# Side-Chain Chemistry at the Interface of a Nanobody and a Hoeflea Rhodanese-Domain Protein

An exposed tryptophan, set in a strand beside a short helix and ringed by arginines, is the most distinctive feature of the site studied here. The target is a rhodanese domain-containing protein from Hoeflea, possibly one domain of a longer chain. The binder is a nanobody of 126 residues. Structures and binding effects alike are computed predictions, not experimental findings.

Target sequence: MSQNHNQTSISPVDLANEPDRWIVIDVRKPTARLASGLAMPGAVWRHPFDAANWADAYRGMRVAVCCVHGHEVSQAVRGFMADTGIEAVIVEGGFEAWKAAGLPVTPVERADV

Starting nanobody sequence: DVQLVESGGGLVQAGGSLRVSCAASGRTFSIYVEGWFRQAPGKEREFVAAIDSSGRSTYYADSVKGRFTISRDSAKNTVYLQMNSLKPEDTAVYYCAAEVADRYRSSRRGGSLIYWGQGTQVTVSS

Predicted starting complex, target first:
Amino acid sequence: MSQNHNQTSISPVDLANEPDRWIVIDVRKPTARLASGLAMPGAVWRHPFDAANWADAYRGMRVAVCCVHGHEVSQAVRGFMADTGIEAVIVEGGFEAWKAAGLPVTPVERADV
Amino acid sequence: DVQLVESGGGLVQAGGSLRVSCAASGRTFSIYVEGWFRQAPGKEREFVAAIDSSGRSTYYADSVKGRFTISRDSAKNTVYLQMNSLKPEDTAVYYCAAEVADRYRSSRRGGSLIYWGQGTQVTVSS
């Protein structure tokens, strides 16, 4: 029996130690994301208020949802996904906790000029 | 496939005001957010302000809050930065940036790219 069936969150360190087990979805608001200019490596950005239109693509996968601080936005997105049968956890403390733990970040991809 | 062109920079006295503009052009595009950054001589580029595609969500660097206003004219595909109460330390090249959806991405591996303009010089004299 898997110990992770009822899991609702994952620490940044635990997530970093299991990079192939999770699809990381960045749900920070666009203005906060642009202002930062940085992201978790491999994370896909999706608009937090549009989850009804994008979430179903992740059915059958393990998803870690990350906002700025791990508060209302990622909890709401996780809750929506869980209610529709998608396995989802929040990243504890959000992108800020990921950075504070000294974990790798990457610039948001830049278009060629 | 998106081009950003800044305009409206110039020389202004401390305490004065200036408005810079960023016109976006190109083929069909899905811009999520546009913003302004600035780079003073010998300094790292720093964030100034951002506005989402709806125009309802804005975000400002602490150093400019209350003095600068970002806005959007969707009919002209143009974003503005109104800079009031200007200080000599606001002197910099101001760059427009836009984050745009990568239109060839898969439904699970959505992507985006940041496009940058060439910049417009703002100089605030004491």

Numbering runs sequentially along each chain. The tryptophan is W45 of the target; the helix beside it carries P30, T31, R33 and L34. In the starting model, the binder's CDR1 residues Y32 and V33 cover this helix, and E99 in CDR3 forms a salt bridge with target R33. The rest of CDR3 runs past R46, Y58 and M61 and along the target's C-terminal stretch, V108 to A111. Each mutant below is compared with the baseline, the best design so far.

1. The first mutant carries Y115→R, at the end of CDR3. Its predicted affinity falls steeply, and the baseline stands. Y115 rests against target A111; the model offers no dependable placement for the arginine. A likely reason is that a charged chain is a poor substitute for an aromatic ring against a small, nonpolar alanine.

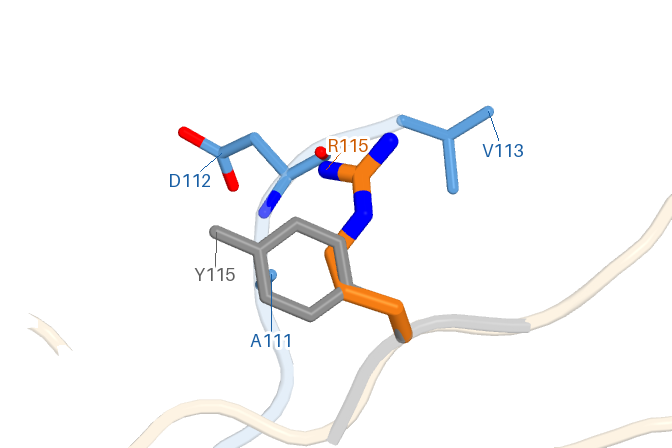
Y115→R laid onto the earlier design's pose, with the old side chain in gray, the new one in orange and target residues A111, D112 and V113 in blue. Throughout, dashed lines are the polar contacts of just the one model drawn; the text goes by what most predictions agree on, which may be fewer bonds.

2. In CDR1, G35→L is tested alone. The modelled interaction gets much weaker, so glycine stays. G35 only grazes target L34, and the leucine's position cannot be modelled reliably. The added bulk is probably hard to accommodate so close to the helix.

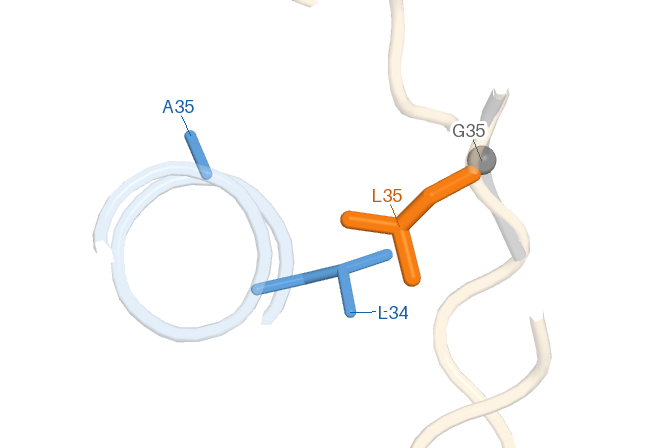
G35→L laid onto the earlier design's pose, with target residues L34 and A35.

3. Four swaps arrive together: A50→W and S57→T in CDR2, S107→R and L113→Y in CDR3. The mutant is predicted to bind far more weakly and is set aside. In the baseline, A50 sits on target T31, which S57 lightly touches; the backbone of S107 hydrogen-bonds to R46, and L113 covers E109 and A111. None of the new contacts can be read with confidence. Three much larger side chains may simply crowd the interface, but no single swap can be blamed.

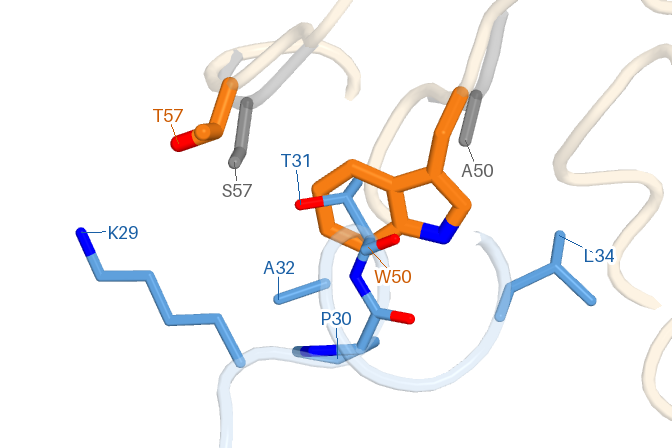
A50→W and S57→T laid onto the earlier design's pose, with target residues K29, P30, T31, A32 and L34.

4. R109→Y changes one residue in CDR3. Computed binding goes down, though less drastically than in the mutants above, and R109 is kept. This arginine makes only slight contact with target G42, V44 and R46, and the tyrosine has no trustworthy modelled position. The contacts do not explain the loss.

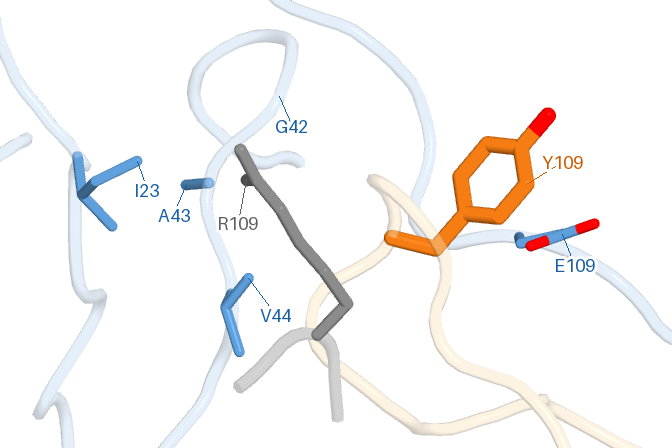
R109→Y laid onto the earlier design's pose, with target residues I23, G42, A43, V44 and E109.

5. The next mutant pairs D52→Y in CDR2 with R108→G in CDR3. Predicted affinity drops sharply; neither swap is retained. D52 lightly touches target T31, whereas R108 lies on M61 and its backbone hydrogen-bonds to Y58. The new arrangement is unresolved. Glycine has no side chain with which to cover M61, which may account for part of the loss.

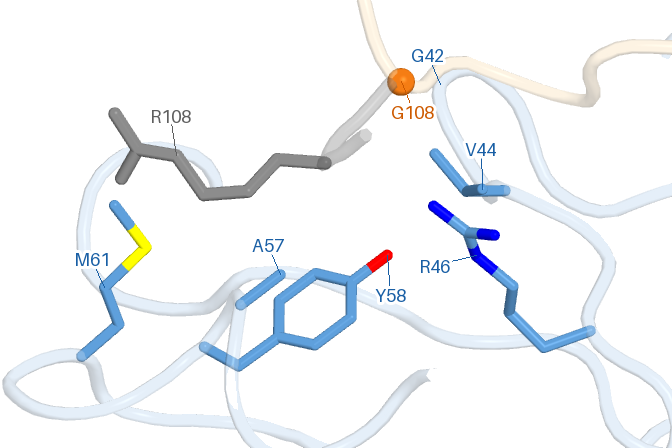
R108→G laid onto the earlier design's pose, with target residues G42, V44, R46, A57, Y58 and M61.

6. Y32→E in CDR1 is combined with S112→T in CDR3. The pair is predicted to bind more tightly, and both swaps enter the baseline. E32 still lies against target P30 and W45, as Y32 did. T112, where serine made only light contacts, now hydrogen-bonds to R33 and rests on W45, while E99 also packs against R33. These added contacts plausibly underlie the gain, although the two swaps are not separated.

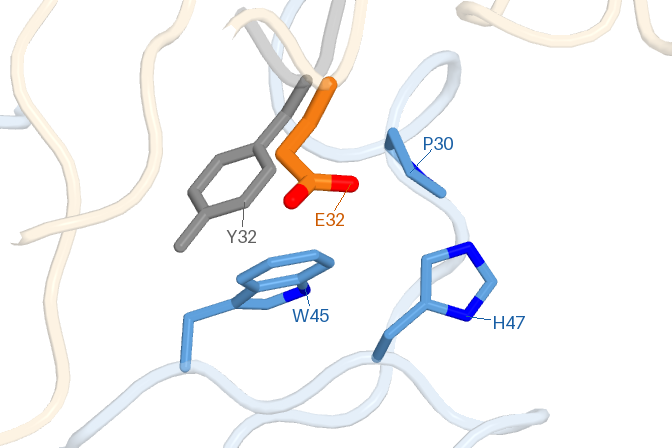
Y32→E, with target residues P30, W45 and H47.

7. Two CDR3 swaps follow, G110→L and Y115→K. Computed binding goes down by a large margin, and the baseline is unchanged. G110 sits lightly beside target V44, W45 and R46, and Y115 covers A111; the replacements cannot be placed with confidence. As with arginine at 115, lysine puts a charge where an aromatic ring met alanine, but leucine's bulk at 110 could be equally to blame.

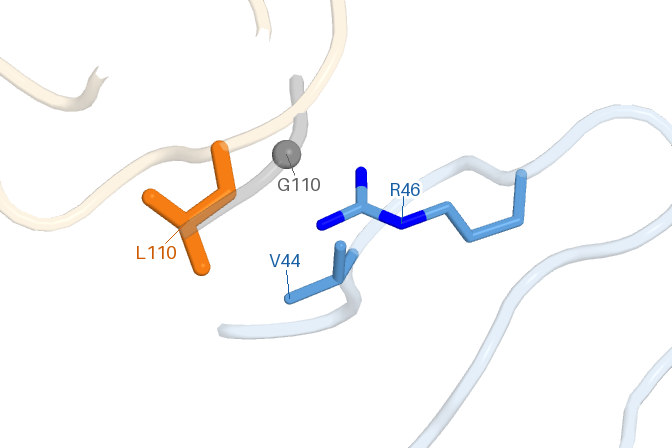
G110→L, with target residues V44 and R46.

8. This mutant joins V33→M in CDR1 to S106→E, R108→V and R109→Y in CDR3. The modelled interaction becomes far weaker, and all four swaps are dropped. In the baseline, the R108 side chain hydrogen-bonds to the backbone of target A57 and R59 and packs on A57, Y58 and M61. The mutant's own contacts remain uncertain. Valine cannot replace those side-chain hydrogen bonds, a probable part of the cost, though the other swaps may contribute.

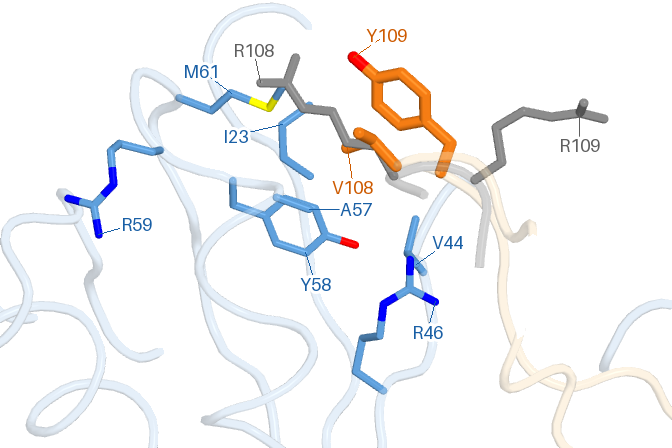
R108→V and R109→Y, with target residues I23, V44, R46, A57, Y58, R59 and M61.

9. V33→A stands alone in CDR1. It is predicted to bind more tightly and is carried forward. V33 touches target P30, T31 and L34; A33 keeps the first two and gives up L34. In exchange, the E99 side chain hydrogen-bonds to the backbone of L34, and I114 packs against that leucine. The smaller residue probably leaves room for both.

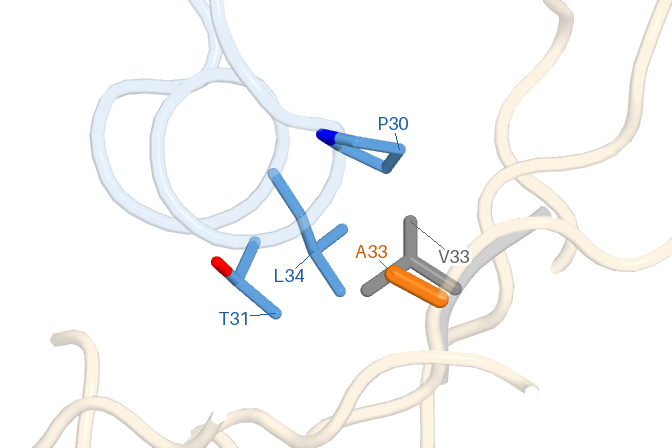
V33→A, with target residues P30, T31 and L34.

10. E32→Q in CDR1 is tried with R109→T, G110→A and G111→R in CDR3. Predicted affinity holds level, and the baseline is retained. Q32 keeps the contacts with target P30 and W45, and A110 keeps its backbone pairing with W45 while adding contact with R46. R111 forms a salt bridge with target E109, but T109 loses its slight touch on R46. Glutamine and glutamate are similar in size, which may be why the packing at 32 survives the loss of charge.

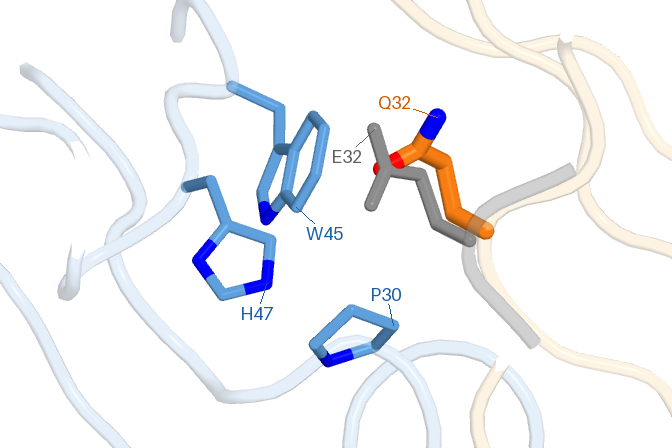
E32→Q, with target residues P30, W45 and H47.

11. D52→T in CDR2 and I114→V in CDR3 are introduced together. The mutant is predicted to bind more weakly and is not adopted. T52 packs on target T31, where aspartate only grazed it. V114 retains L34 and the backbone hydrogen bonds with E109 and A111, but loses V108. Valine's smaller side chain likely explains that lost contact, and perhaps the weaker binding.

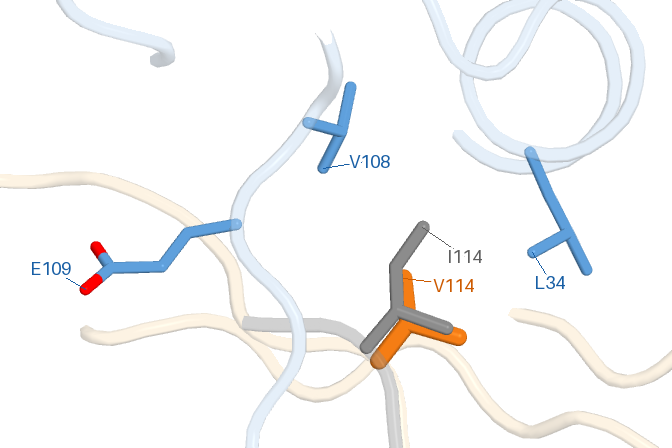
I114→V, with target residues L34, V108 and E109.

12. R109→E reverses a charge in CDR3. Computed binding is essentially unchanged, so arginine remains. Both residues make the same faint contacts with target V44 and R46. Opposite charge might be expected to help beside R46, but the contact is probably too slight for it to count.

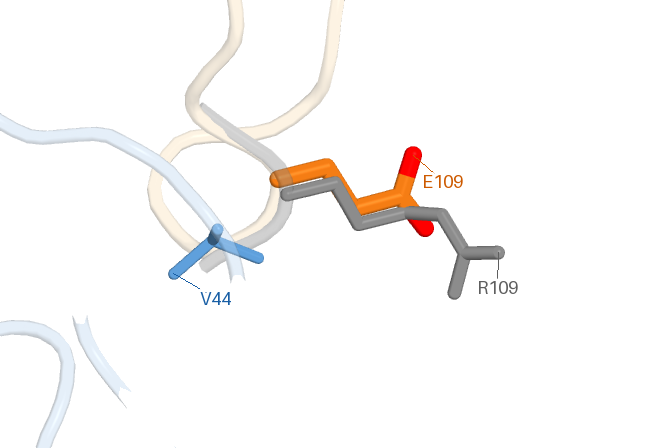
R109→E, with target residue V44.

13. E34→P in CDR1 accompanies I114→V in CDR3. The modelled interaction weakens greatly, and the pair is rejected. E34 barely meets target L34, while I114 covers L34 and V108 and pairs through its backbone with E109 and A111. How the mutant sits is unclear. Valine's smaller size may again cost contact with V108, but the share owed to proline cannot be isolated.

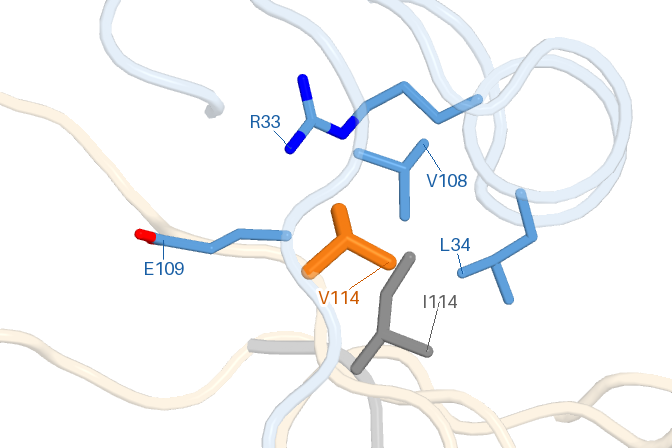
I114→V, with target residues R33, L34, V108 and E109.

14. Four swaps are combined: Y59→F in CDR2, with A97→F, T112→M and I114→L in CDR3. Predicted affinity falls heavily, and none is kept. Here Y59 rests on target A35, A97 lies near L34, T112 hydrogen-bonds to R33, and I114 covers L34 and V108. The replacement contacts cannot be trusted. Methionine lacks the hydroxyl that threonine offers R33, one plausible cause among several.

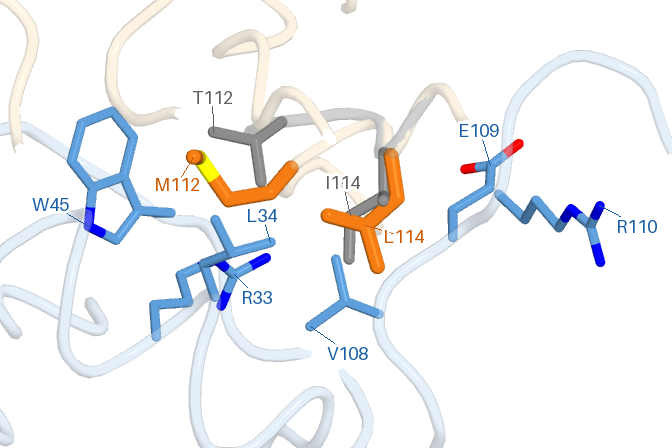
I114→L and T112→M laid onto the earlier design's pose, with target residues R33, L34, W45, V108, E109 and R110.

15. S57→D in CDR2 joins Y104→P, R105→S and L113→V in CDR3. Computed binding goes up, and all four swaps pass into the baseline. D57 forms a salt bridge with target K29 and a hydrogen bond with T31, which serine only grazed. V113 keeps E109 and A111 and adds R110. P104 still just brushes R46, and position 105 gives up a backbone hydrogen bond there. The new charge pairing with K29 is the clearest candidate for the gain, though it is not isolated.

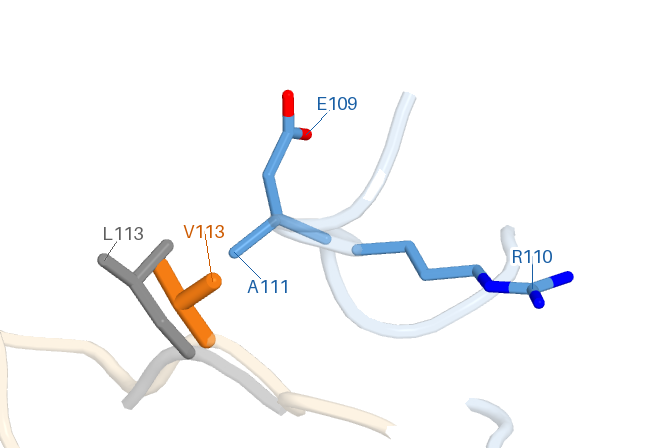
L113→V, with target residues E109, R110 and A111.

16. E32→W in CDR1 is tested with E99→V, S107→Y and T112→S in CDR3. The mutant is predicted to bind much more weakly; the baseline persists. W32 keeps target P30 but trades W45 for H47. Y107 covers I23, Y58 and M61, while R108 loses its bonds to A57 and Y58. S112 holds the threonine's contacts. V99 still touches L34, but an uncharged side chain cannot keep the salt bridge with R33, a likely contributor to the drop.

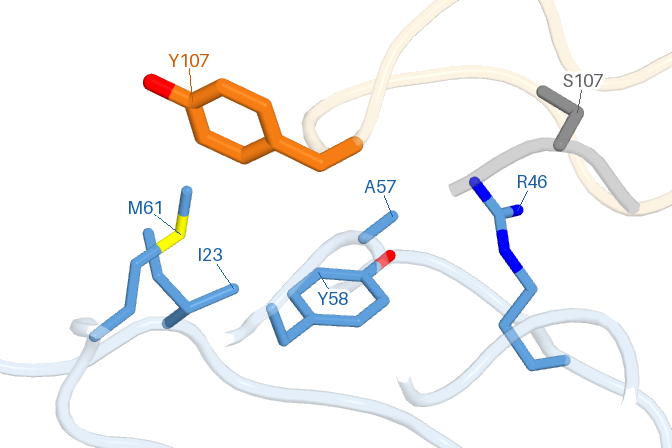
S107→Y, with the old binder laid onto the new pose and target residues I23, R46, A57, Y58 and M61.

17. E34→T in CDR1 is paired with R109→E in CDR3. The modelled interaction gets stronger, and both swaps are carried forward. T34 touches target L34 as faintly as glutamate did. The backbone of E109 now hydrogen-bonds to R46, as does that of S106; A101 reaches W45 and P104 packs on R46. R108 gives up A57. Since R109→E alone made no difference, the gain seems to depend on E34→T or on the combination, but the direct contacts do not show why.

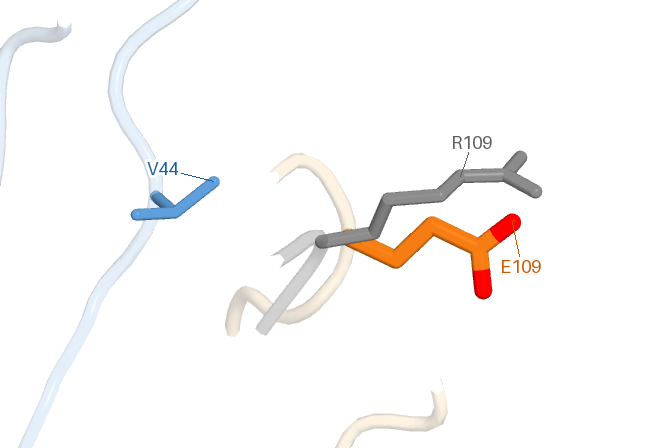
R109→E, with target residue V44.

18. R108→P and G110→A alter neighbouring parts of CDR3. Predicted affinity falls, and the baseline is kept. P108 exchanges target I23 for A57, Y58 and M61. A110 retains its backbone pairing with W45 but loses a backbone hydrogen bond to R46. Contacts from A101 to W45, and from P104 and S106 to R46, also disappear. These losses probably outweigh the gains, though the swaps are not separated.

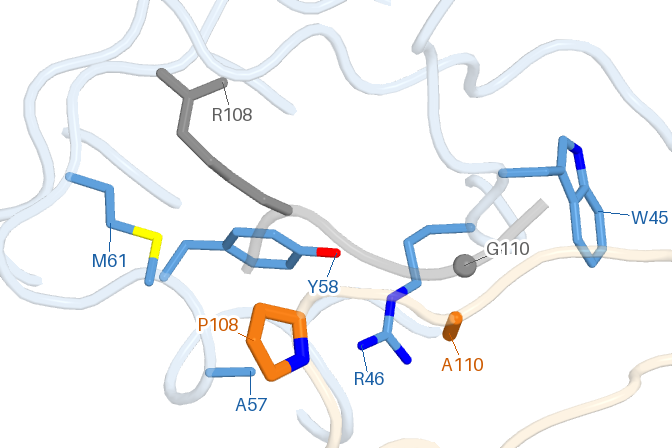
R108→P and G110→A, with the old binder laid onto the new pose and target residues W45, R46, A57, Y58 and M61.

The best design overall is therefore the mutant from paragraph 17, predicted to bind far more tightly than the starting nanobody. It carries Y32→E, V33→A, E34→T, S57→D, Y104→P, R105→S, R109→E, S112→T and L113→V.

Final nanobody sequence: DVQLVESGGGLVQAGGSLRVSCAASGRTFSIEATGWFRQAPGKEREFVAAIDSSGRDTYYADSVKGRFTISRDSAKNTVYLQMNSLKPEDTAVYYCAAEVADRPSSSREGGTVIYWGQGTQVTVSS

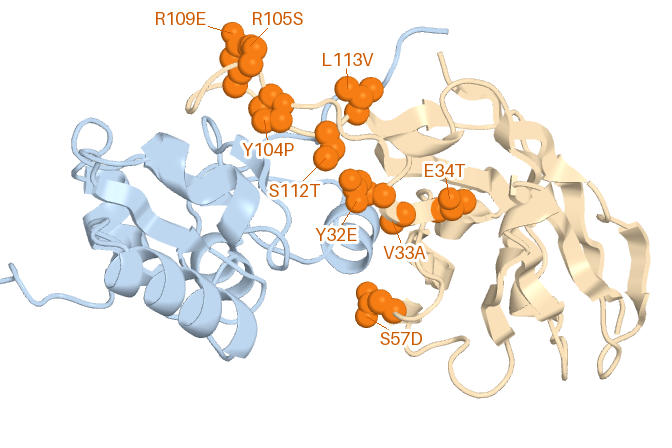
The whole final complex, with the target in pale blue, the binder in pale orange and the side chains that differ from the start as orange spheres.

What this target wants, as far as the predictions go, is a binder that fits closely around the helix and W45 and answers the site's positive charges. The clearest single lesson is at position 33, where a small alanine is favored over valine because, it seems, neighbours can then reach L34. Glycine is likewise favored over leucine at 35. Acidic side chains suit position 99, facing R33, and position 57, facing K29, though neither was tested alone. At 112, threonine offers both a hydroxyl for R33 and contact with W45; serine can make the same contacts. At 32, glutamate and glutamine both lie well against P30 and W45.

Along the C-terminal stretch, the predictions favor an aromatic residue at 115, where arginine fails alone and lysine fails in company. Isoleucine looks best at 114, since every mutant with valine or leucine there is weaker, always alongside other swaps. Valine serves well at 113. Position 109 tolerates arginine or glutamate but not tyrosine, and 108 is best left as arginine, with glycine, valine and proline all appearing in weaker mutants. At 110, glycine is the cautious choice: alanine gives mixed results and leucine appears only in a much weaker mutant. Above all, the predictions advise against positive charge at 115, added bulk at 35 and the loss of acidic character at 99, the last with the doubt that comes from combined swaps.